Interviewer: The target is a phage tail assembly protein from Neisseriaceae: MAQNEAQKLQQKIGVTQTIQLVQPIETPNGTVTEVTTRRVLVKDYKQAAELYPNSAALQQIHVMALASGLMPEDFENMAWEDYSKLQTFCIGAN

The starting antibody Fv is: VH: QVQLVQSGAEVKKPGASVKVSCKASGYDFIYFYINWVRQAPGQGLEWMGEIYPAYGDTYYDEKFQGRVTMTRDTSISTAYMELSRLRSDDTAVYYCARIRGLNLSYGPYWGQGTTVTVSS VL: DIQMTQSPSFLSASVGDRVTITCRASQSISDKLAWYQQKPEKAPKRLIYKASRLQSGVPSRFSGSGSGTEFTLTISSLQPEDFATYYCQQHYSARLTFGQGTKLEIK

Co-folded model of the target and the binder:
Amino acid sequence: MAQNEAQKLQQKIGVTQTIQLVQPIETPNGTVTEVTTRRVLVKDYKQAAELYPNSAALQQIHVMALASGLMPEDFENMAWEDYSKLQTFCIGAN
Amino acid sequence: QVQLVQSGAEVKKPGASVKVSCKASGYDFIYFYINWVRQAPGQGLEWMGEIYPAYGDTYYDEKFQGRVTMTRDTSISTAYMELSRLRSDDTAVYYCARIRGLNLSYGPYWGQGTTVTVSS
Amino acid sequence: DIQMTQSPSFLSASVGDRVTITCRASQSISDKLAWYQQKPEKAPKRLIYKASRLQSGVPSRFSGSGSGTEFTLTISSLQPEDFATYYCQQHYSARLTFGQGTKLEIK
């Protein structure tokens, strides 16, 4: 069965959600006022464990960066309530 | 400051291959797709495909399927595009760009372009 | 494939004019439409994404509107630096399709 463009995109990205940031963050790439993220995949955690075998915190930031297309340092200045919303969707707990 | 710096101009004969490099700096390379777009003289922009550096996953436009290979080396933050079995209508400027991501509020960044000329 | 058709292909206008460029998609793409500006021998610059979101650093005289299949880029008061070629680009599907371009020249 041949796949069309929409089916290929769904297989590639999956479901997404856009979260409006209560507290916008400043990045070298500009001001970020909203973040769109996908679900975290098992392969994201596998790569995180390979890169950061001794830090659960760095593993979590890494998978969040992969899922949202942000850099790890962008999360350092993110308000906890904004981060928590993103994380809740990323891990599928909403 | 985000930069995408591409390799220099190439002159090739029909039937040859060309490999263009795109070195990224100023951001964490693995988290953002790299897209390849070309532009023939006097023509519009033509999307060729993309690569996700974290995993090396690629997606090619069907026009280039079988002739294009996109790769990356994460240790030097560099993406590559190789086009084989070149024809004269492959003469174009080839751009790498950080265009697509889930967070489009990040500005896109384009390389300076690489001119590839295919002539006898 | 999602086809993107721009009109007009060529536009001649004077400094201070209001300019409108239209882009039509062959199927609904929701609001997943970007507008780019390209000057000769330079890489394209994104002006607008998500149909109406102005890219940071882009002058407020640029605006975008539309959803579904029809989209519009408007320049409210043309400046000398705005003479360029403009492309629409869909970001709805896996491949990123560009319109054929609209060349905007000084009258």

Designer: All the complexes are models, and every binding outcome is predicted from them rather than measured.

Interviewer: Numbering each chain sequentially, how does heavy-chain Tyr31→Phe/Tyr59→Leu compare with the starting baseline?

Designer: Its predicted affinity falls far short. Tyr31 hydrogen-bonds to target His62 and packs against His62, Ala65, Leu66 and Pro72, whereas Tyr59 only grazes the target. Losing the Tyr31 hydroxyl is a plausible cause, but the design has no reliable pose and the substitutions cannot be separated.

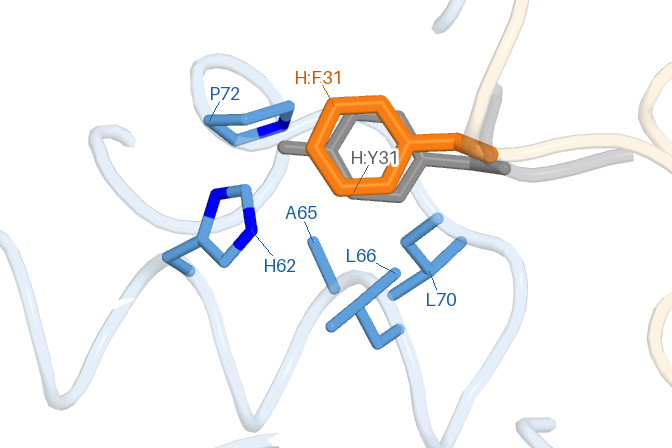
Heavy-chain Tyr31→Phe, with the old side chain gray, the new one orange, and target residues including His62, Leu66 and Pro72 blue. Each close-up shows one of several predicted models, with close polar atoms joined by dashes; the description keeps to bonds found in a majority of the models.

Interviewer: What does heavy-chain Asp57→Glu do to affinity?

Designer: It leaves predicted affinity about the same. Either acid forms a salt bridge from CDR-H2 to target Lys43, so the extra length seems tolerated. The baseline keeps aspartate.

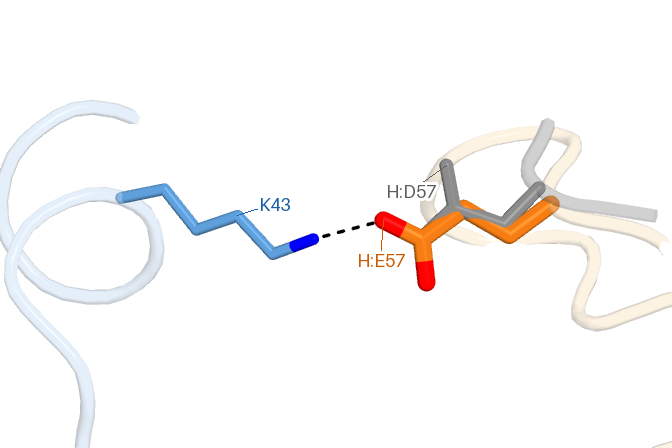
Heavy-chain Asp57→Glu with target Lys43.

Interviewer: True or false: heavy-chain Tyr55→Thr binds about as well as the baseline?

Designer: False; modeled binding is far worse. Tyr55 lies against target Lys43, Asp44 and Gln47, hydrogen-bonding to the side chain and backbone of Asp44. Threonine is probably too short to do the same, though its placement is uncertain.

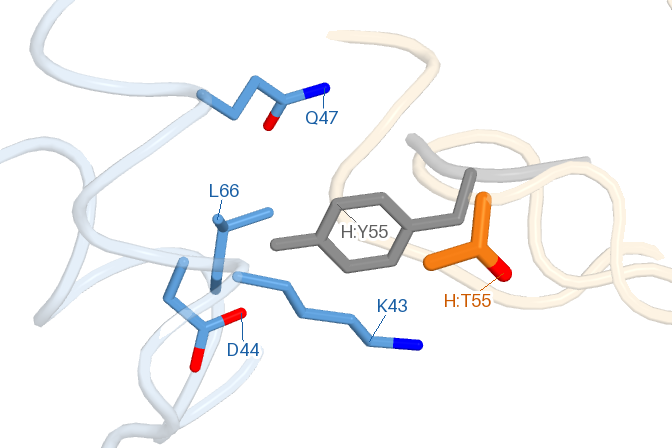
Heavy-chain Tyr55→Thr laid onto the earlier pose, with target Lys43, Asp44 and Gln47.

Interviewer: Would binding suffer with heavy-chain Tyr106→Ser?

Designer: Yes, it is predicted to suffer. This CDR-H3 tyrosine rests against target Thr27, Asn29, Val32 and Leu70 and hydrogen-bonds to Asp74. No dependable pose emerges with serine, which presumably cannot fill the ring's space.

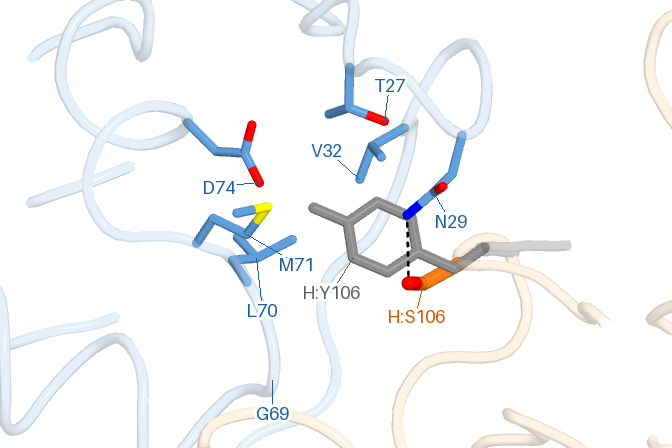
Heavy-chain Tyr106→Ser with target Thr27, Asn29, Val32, Leu70 and Asp74.

Interviewer: Is binding increased, decreased or unchanged by heavy-chain Arg100→Glu?

Designer: Essentially unchanged in the prediction. Arg100 sits near target Lys12, a like charge, while glutamate just brushes target Gly69. Any relief from repulsion may be offset by packing lost at target Met71 and Thr37. The baseline stands.

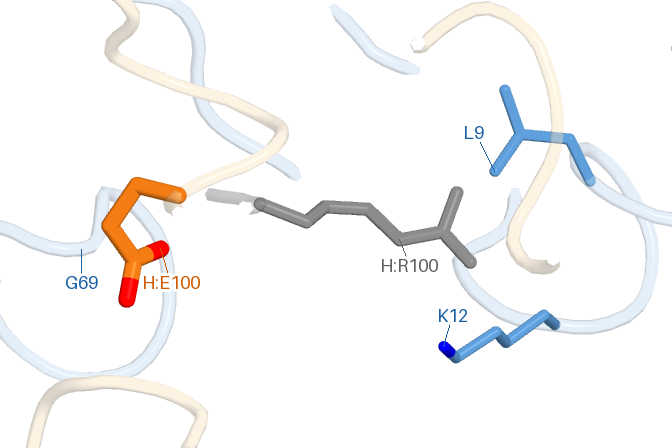
Heavy-chain Arg100→Glu with target Leu9, Lys12 and Gly69.

Interviewer: How does heavy-chain Tyr31→Ala/Phe32→Ala compare with the baseline?

Designer: It is predicted to bind much less well. These CDR-H1 rings cover a largely nonpolar patch, with Phe32 against target Gly69 and Met71. Alanines would likely leave it uncovered, but the pose is unresolved and neither substitution is isolated.

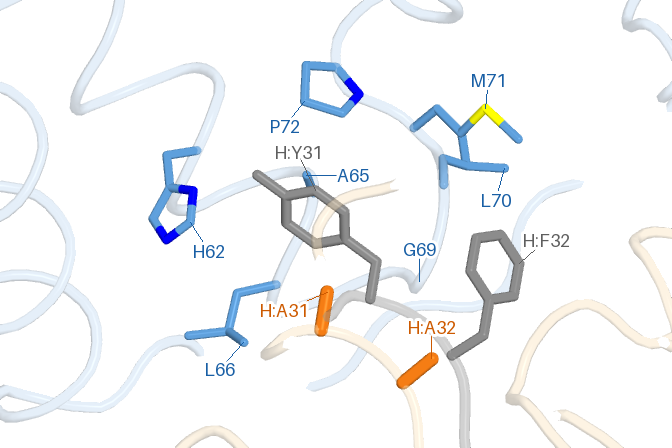
Heavy-chain Tyr31→Ala/Phe32→Ala with target His62, Leu66, Gly69 and Met71.

Interviewer: What does heavy-chain Leu102→Tyr/light-chain Ala94→Arg do to affinity?

Designer: It sharply reduces predicted affinity. Leu102 lies along target Thr36, Thr37 and Arg38, and Ala94 meets target Leu9. Either larger replacement could crowd its site, though there is no trustworthy pose to show it.

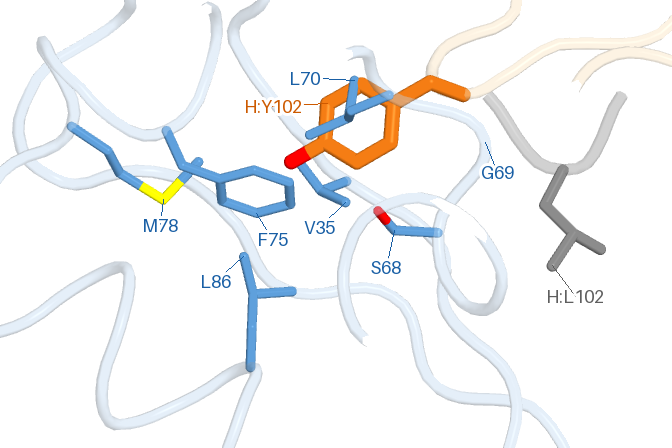
Heavy-chain Leu102→Tyr laid onto the earlier pose, with target Val35, Ser68, Leu70 and Phe75.

Interviewer: True or false: heavy-chain Leu102→Val/Asn103→Thr and the baseline bind about equally?

Designer: False; expected binding is far weaker. Asn103 packs against target Val35 and Leu70 and hydrogen-bonds to the backbone of Thr36 and Ser68. Shorter, beta-branched side chains may miss these contacts or those of Leu102, but the design cannot be placed with confidence.

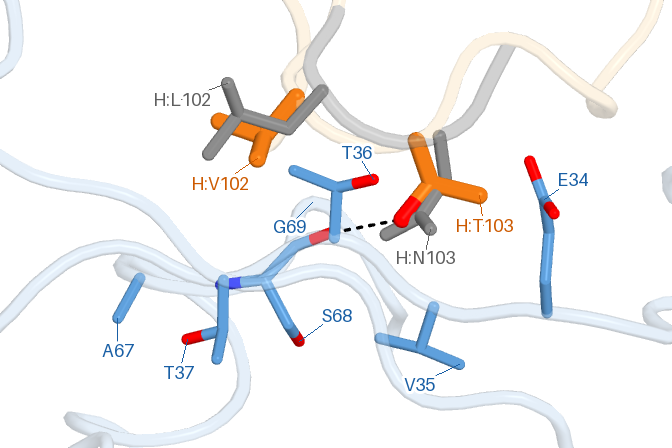
Heavy-chain Leu102→Val/Asn103→Thr with target Val35, Thr36, Thr37 and Ser68.

Interviewer: Would binding suffer with heavy-chain Tyr52→Phe?

Designer: No, it holds steady in the model. Tyrosine hydrogen-bonds to the backbone of target Leu66, and phenylalanine packs against that residue instead, apparently an even trade. The starting design remains the baseline.

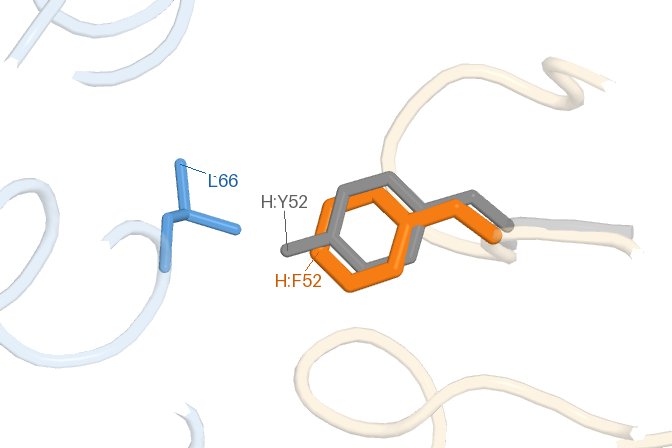
Heavy-chain Tyr52→Phe with target Leu66.

Interviewer: How would you classify the effect of light-chain Arg95→Thr?

Designer: Predicted binding is increased, and this becomes the baseline. The CDR-L3 arginine only skims target Glu5, threonine makes no lasting contact, and light-chain Ala94 loses its packing against target Leu9. These contacts do not explain the gain.

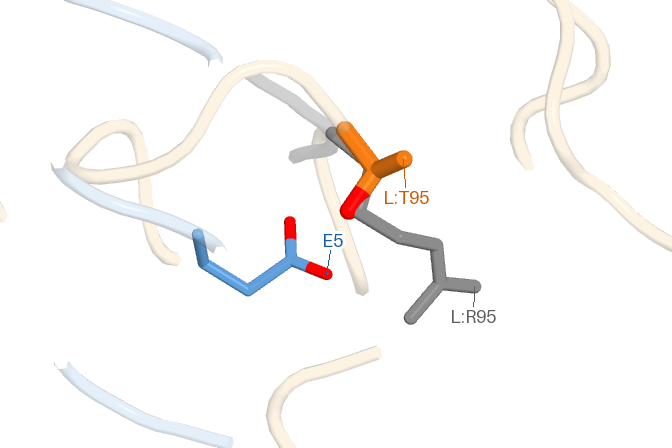
Light-chain Arg95→Thr with target Glu5.

Interviewer: How does heavy-chain Arg100→Asn compare with that baseline?

Designer: It matches closely in predicted affinity and is not kept. Asparagine removes the positive charge near target Lys12 and hydrogen-bonds to the backbone of target Gly69. Heavy-chain Phe32 loses its packing there, perhaps canceling any benefit.

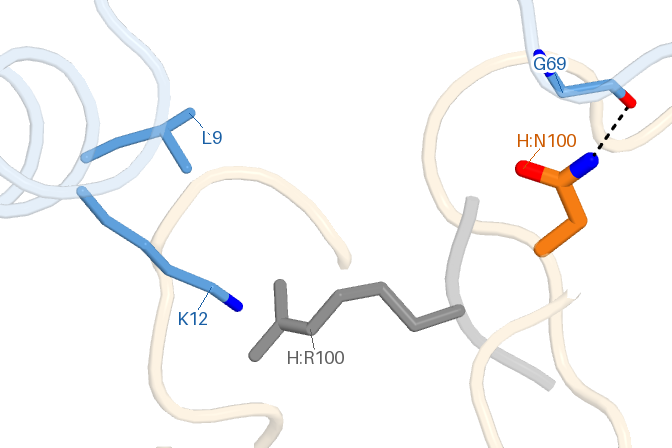
Heavy-chain Arg100→Asn with target Leu9, Lys12 and Gly69.

Interviewer: What does heavy-chain Arg100→Asn/light-chain His91→Asp do to affinity?

Designer: It raises predicted affinity, and both substitutions join the baseline. His91 has no stable contact, but Asp91 forms a salt bridge with target Lys12, while Asn100 makes no persistent contact. Heavy-chain Tyr33 gains a hydrogen bond and Glu50 a salt bridge, both to target Lys8. Since Asn100 alone changes little, the aspartate appears responsible, possibly helped by the arginine's removal.

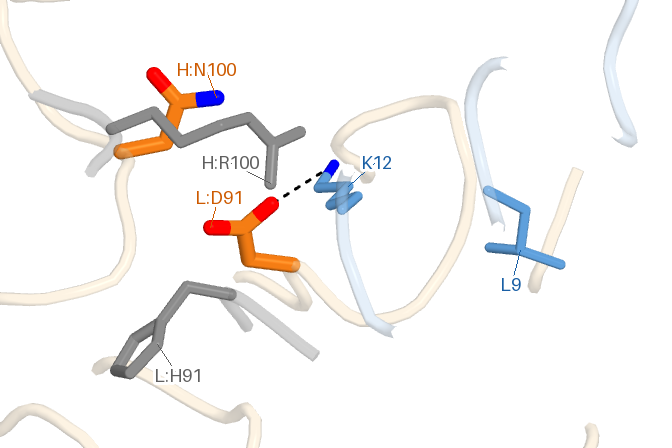
Heavy-chain Arg100→Asn/light-chain His91→Asp with target Leu9 and Lys12.

Interviewer: True or false: heavy-chain Ser105→Pro binds about as well as this baseline?

Designer: False; computed binding is much worse. Serine has no consistent contact, and proline adds packing against target Gly30 and Val32. However, the pose shifts and CDR-H1 loses contacts with target Gly69 and Met71. Proline's rigid backbone may reshape CDR-H3.

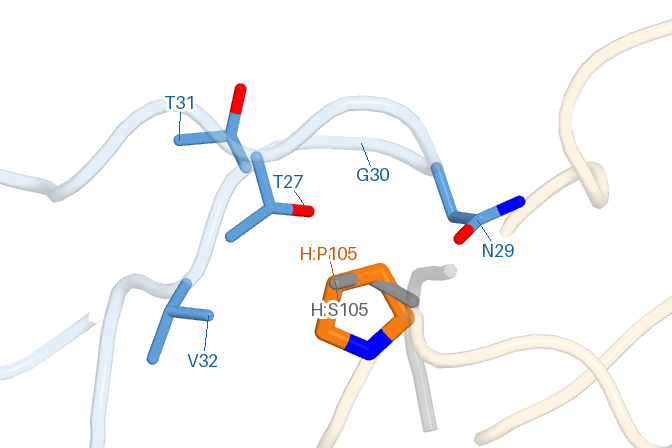
Heavy-chain Ser105→Pro, with the old binder laid onto the new pose, beside target Gly30 and Val32.

Interviewer: Would binding suffer with light-chain Thr95→Arg?

Designer: No, it is predicted to hold steady. Threonine now grazes target Lys12, and arginine grazes target Glu5 and Lys12. Threonine stays, but its earlier advantage seems to depend on the surrounding residues.

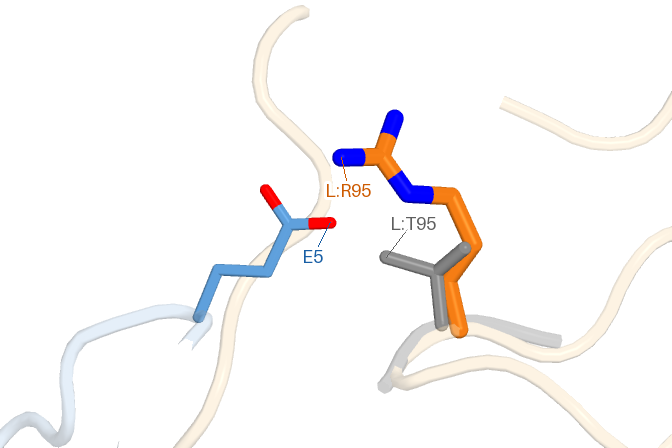
Light-chain Thr95→Arg with target Glu5.

Interviewer: Is binding increased, decreased or unchanged by heavy-chain Tyr59→Asn/light-chain Asp91→Pro?

Designer: Decreased, according to the prediction. Tyr59 now packs against target Gln3, Glu5 and Lys8, and Asp91 pairs with target Lys12. Neither replacement holds a contact, and heavy-chain Glu50 switches from target Lys8 to Lys12. Either substitution could account for the decline.

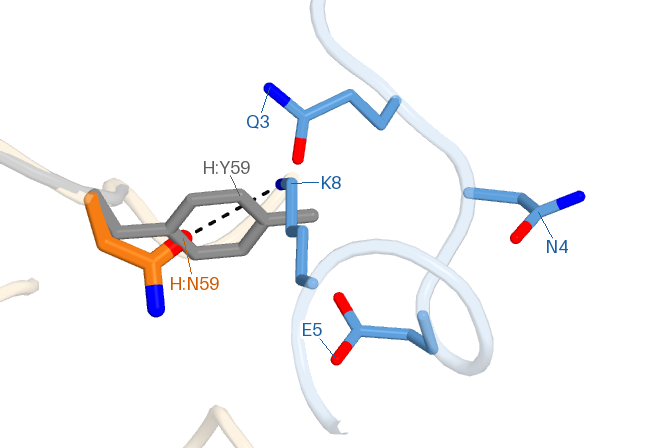
Heavy-chain Tyr59→Asn with target Gln3, Glu5 and Lys8.

Interviewer: How does heavy-chain Asn103→Val/light-chain Tyr92→Asp compare with the baseline?

Designer: Its modeled affinity falls far short. Valine packs against target Gly69 and Leu70 but lacks the amide for asparagine's hydrogen bonds to the target backbone. Tyr92 rests on target Ile13, whereas aspartate only brushes target Leu9. The pose also shifts, and both losses may contribute.

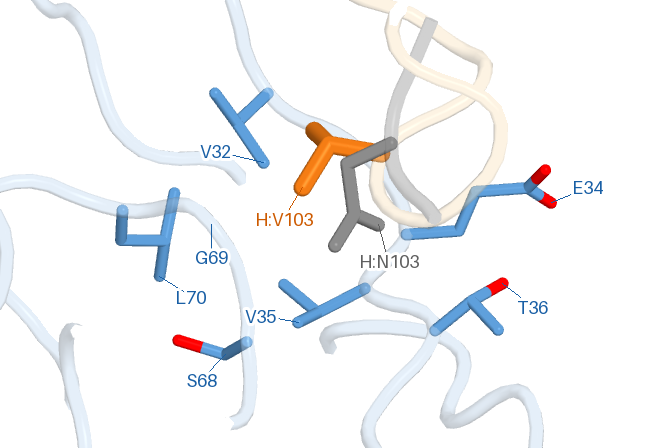
Heavy-chain Asn103→Val with target Thr36, Ser68, Gly69 and Leu70.

Interviewer: What does light-chain Leu96→Glu do to affinity?

Designer: It reduces predicted affinity. Both side chains scarcely reach target Lys12, so the acid gains no salt bridge. Heavy-chain Tyr33 and Glu50 also leave target Lys8 for Lys12. That rearrangement, or an unpaired charge, may be the cost.

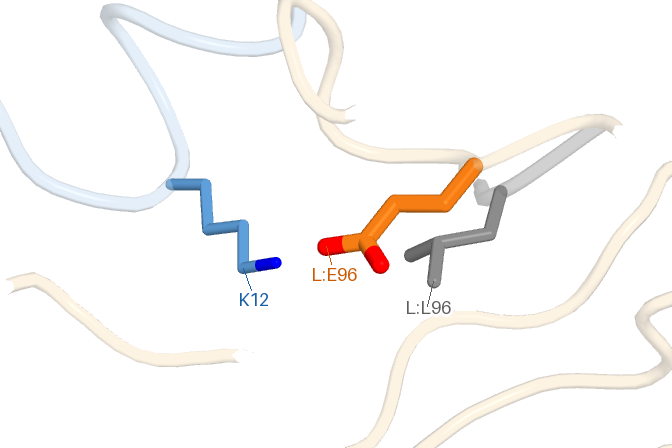
Light-chain Leu96→Glu with target Lys12.

Interviewer: True or false: heavy-chain Asp28→Leu and the baseline bind about equally?

Designer: False; the design is predicted to bind far worse. Aspartate lies against target Met71, while leucine meets target Pro72. Heavy-chain Tyr33 and Glu50 lose their bonds to target Lys8, and heavy-chain Tyr55 loses its bond to the backbone of target Asp44, suggesting a disturbance that spreads across the interface.

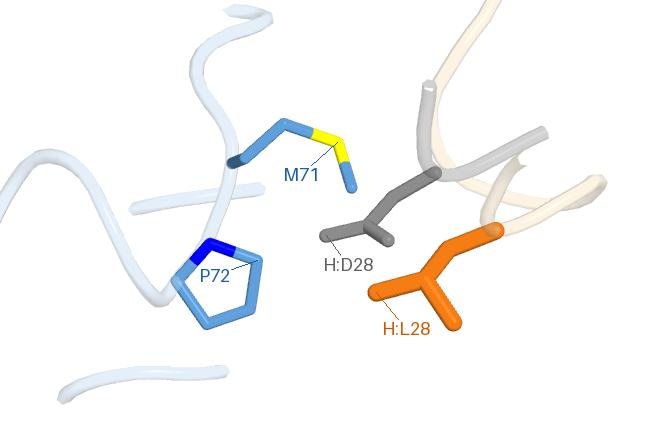
Heavy-chain Asp28→Leu with target Met71 and Pro72.

Interviewer: Which design is best overall?

Designer: The one carrying heavy-chain Arg100→Asn and light-chain His91→Asp/Arg95→Thr. It is predicted to bind far better than the start, with moderate confidence in the modeled interface. Its sequence is: VH: QVQLVQSGAEVKKPGASVKVSCKASGYDFIYFYINWVRQAPGQGLEWMGEIYPAYGDTYYDEKFQGRVTMTRDTSISTAYMELSRLRSDDTAVYYCARINGLNLSYGPYWGQGTTVTVSS VL: DIQMTQSPSFLSASVGDRVTITCRASQSISDKLAWYQQKPEKAPKRLIYKASRLQSGVPSRFSGSGSGTEFTLTISSLQPEDFATYYCQQDYSATLTFGQGTKLEIK

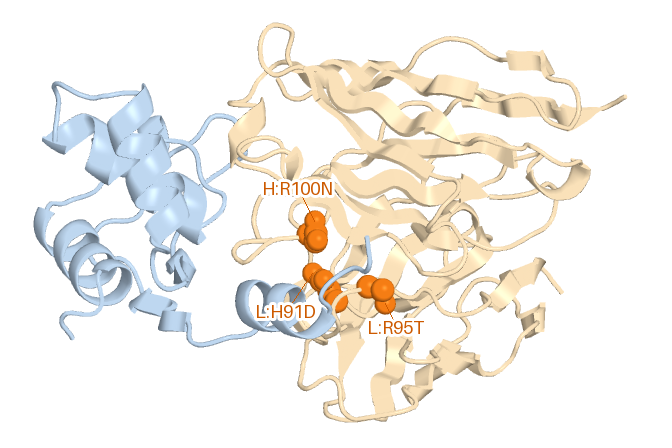
The whole final complex, with the target pale blue, the binder pale orange, and side chains that differ from the start as orange spheres.

Interviewer: What does this target want from a binder?

Designer: The predictions favor aromatic packing by the heavy chain, most clearly Tyr55 against target Lys43, Asp44 and Gln47, and Tyr106 against target Asn29, Val32 and Leu70. They also support keeping the heavy-chain rings of Tyr31, Phe32 and Tyr59, the aliphatic Leu102, the backbone-binding amide of Asn103, and light-chain Tyr92, although that evidence comes from paired substitutions.

They favor acids that can reach the target's lysines: light-chain Asp91 for Lys12, with a neutral heavy-chain Asn100; heavy-chain Glu50 for Lys8; and either acid at heavy-chain position 57 for Lys43. Heavy-chain position 52 accepts tyrosine or phenylalanine, and light-chain position 95 accepts threonine or arginine in the final setting.

They argue against shrinking the main contact rings, placing proline at heavy-chain position 105 or leucine at 28, and adding glutamate at light-chain position 96, where being near a lysine is not enough to form a salt bridge.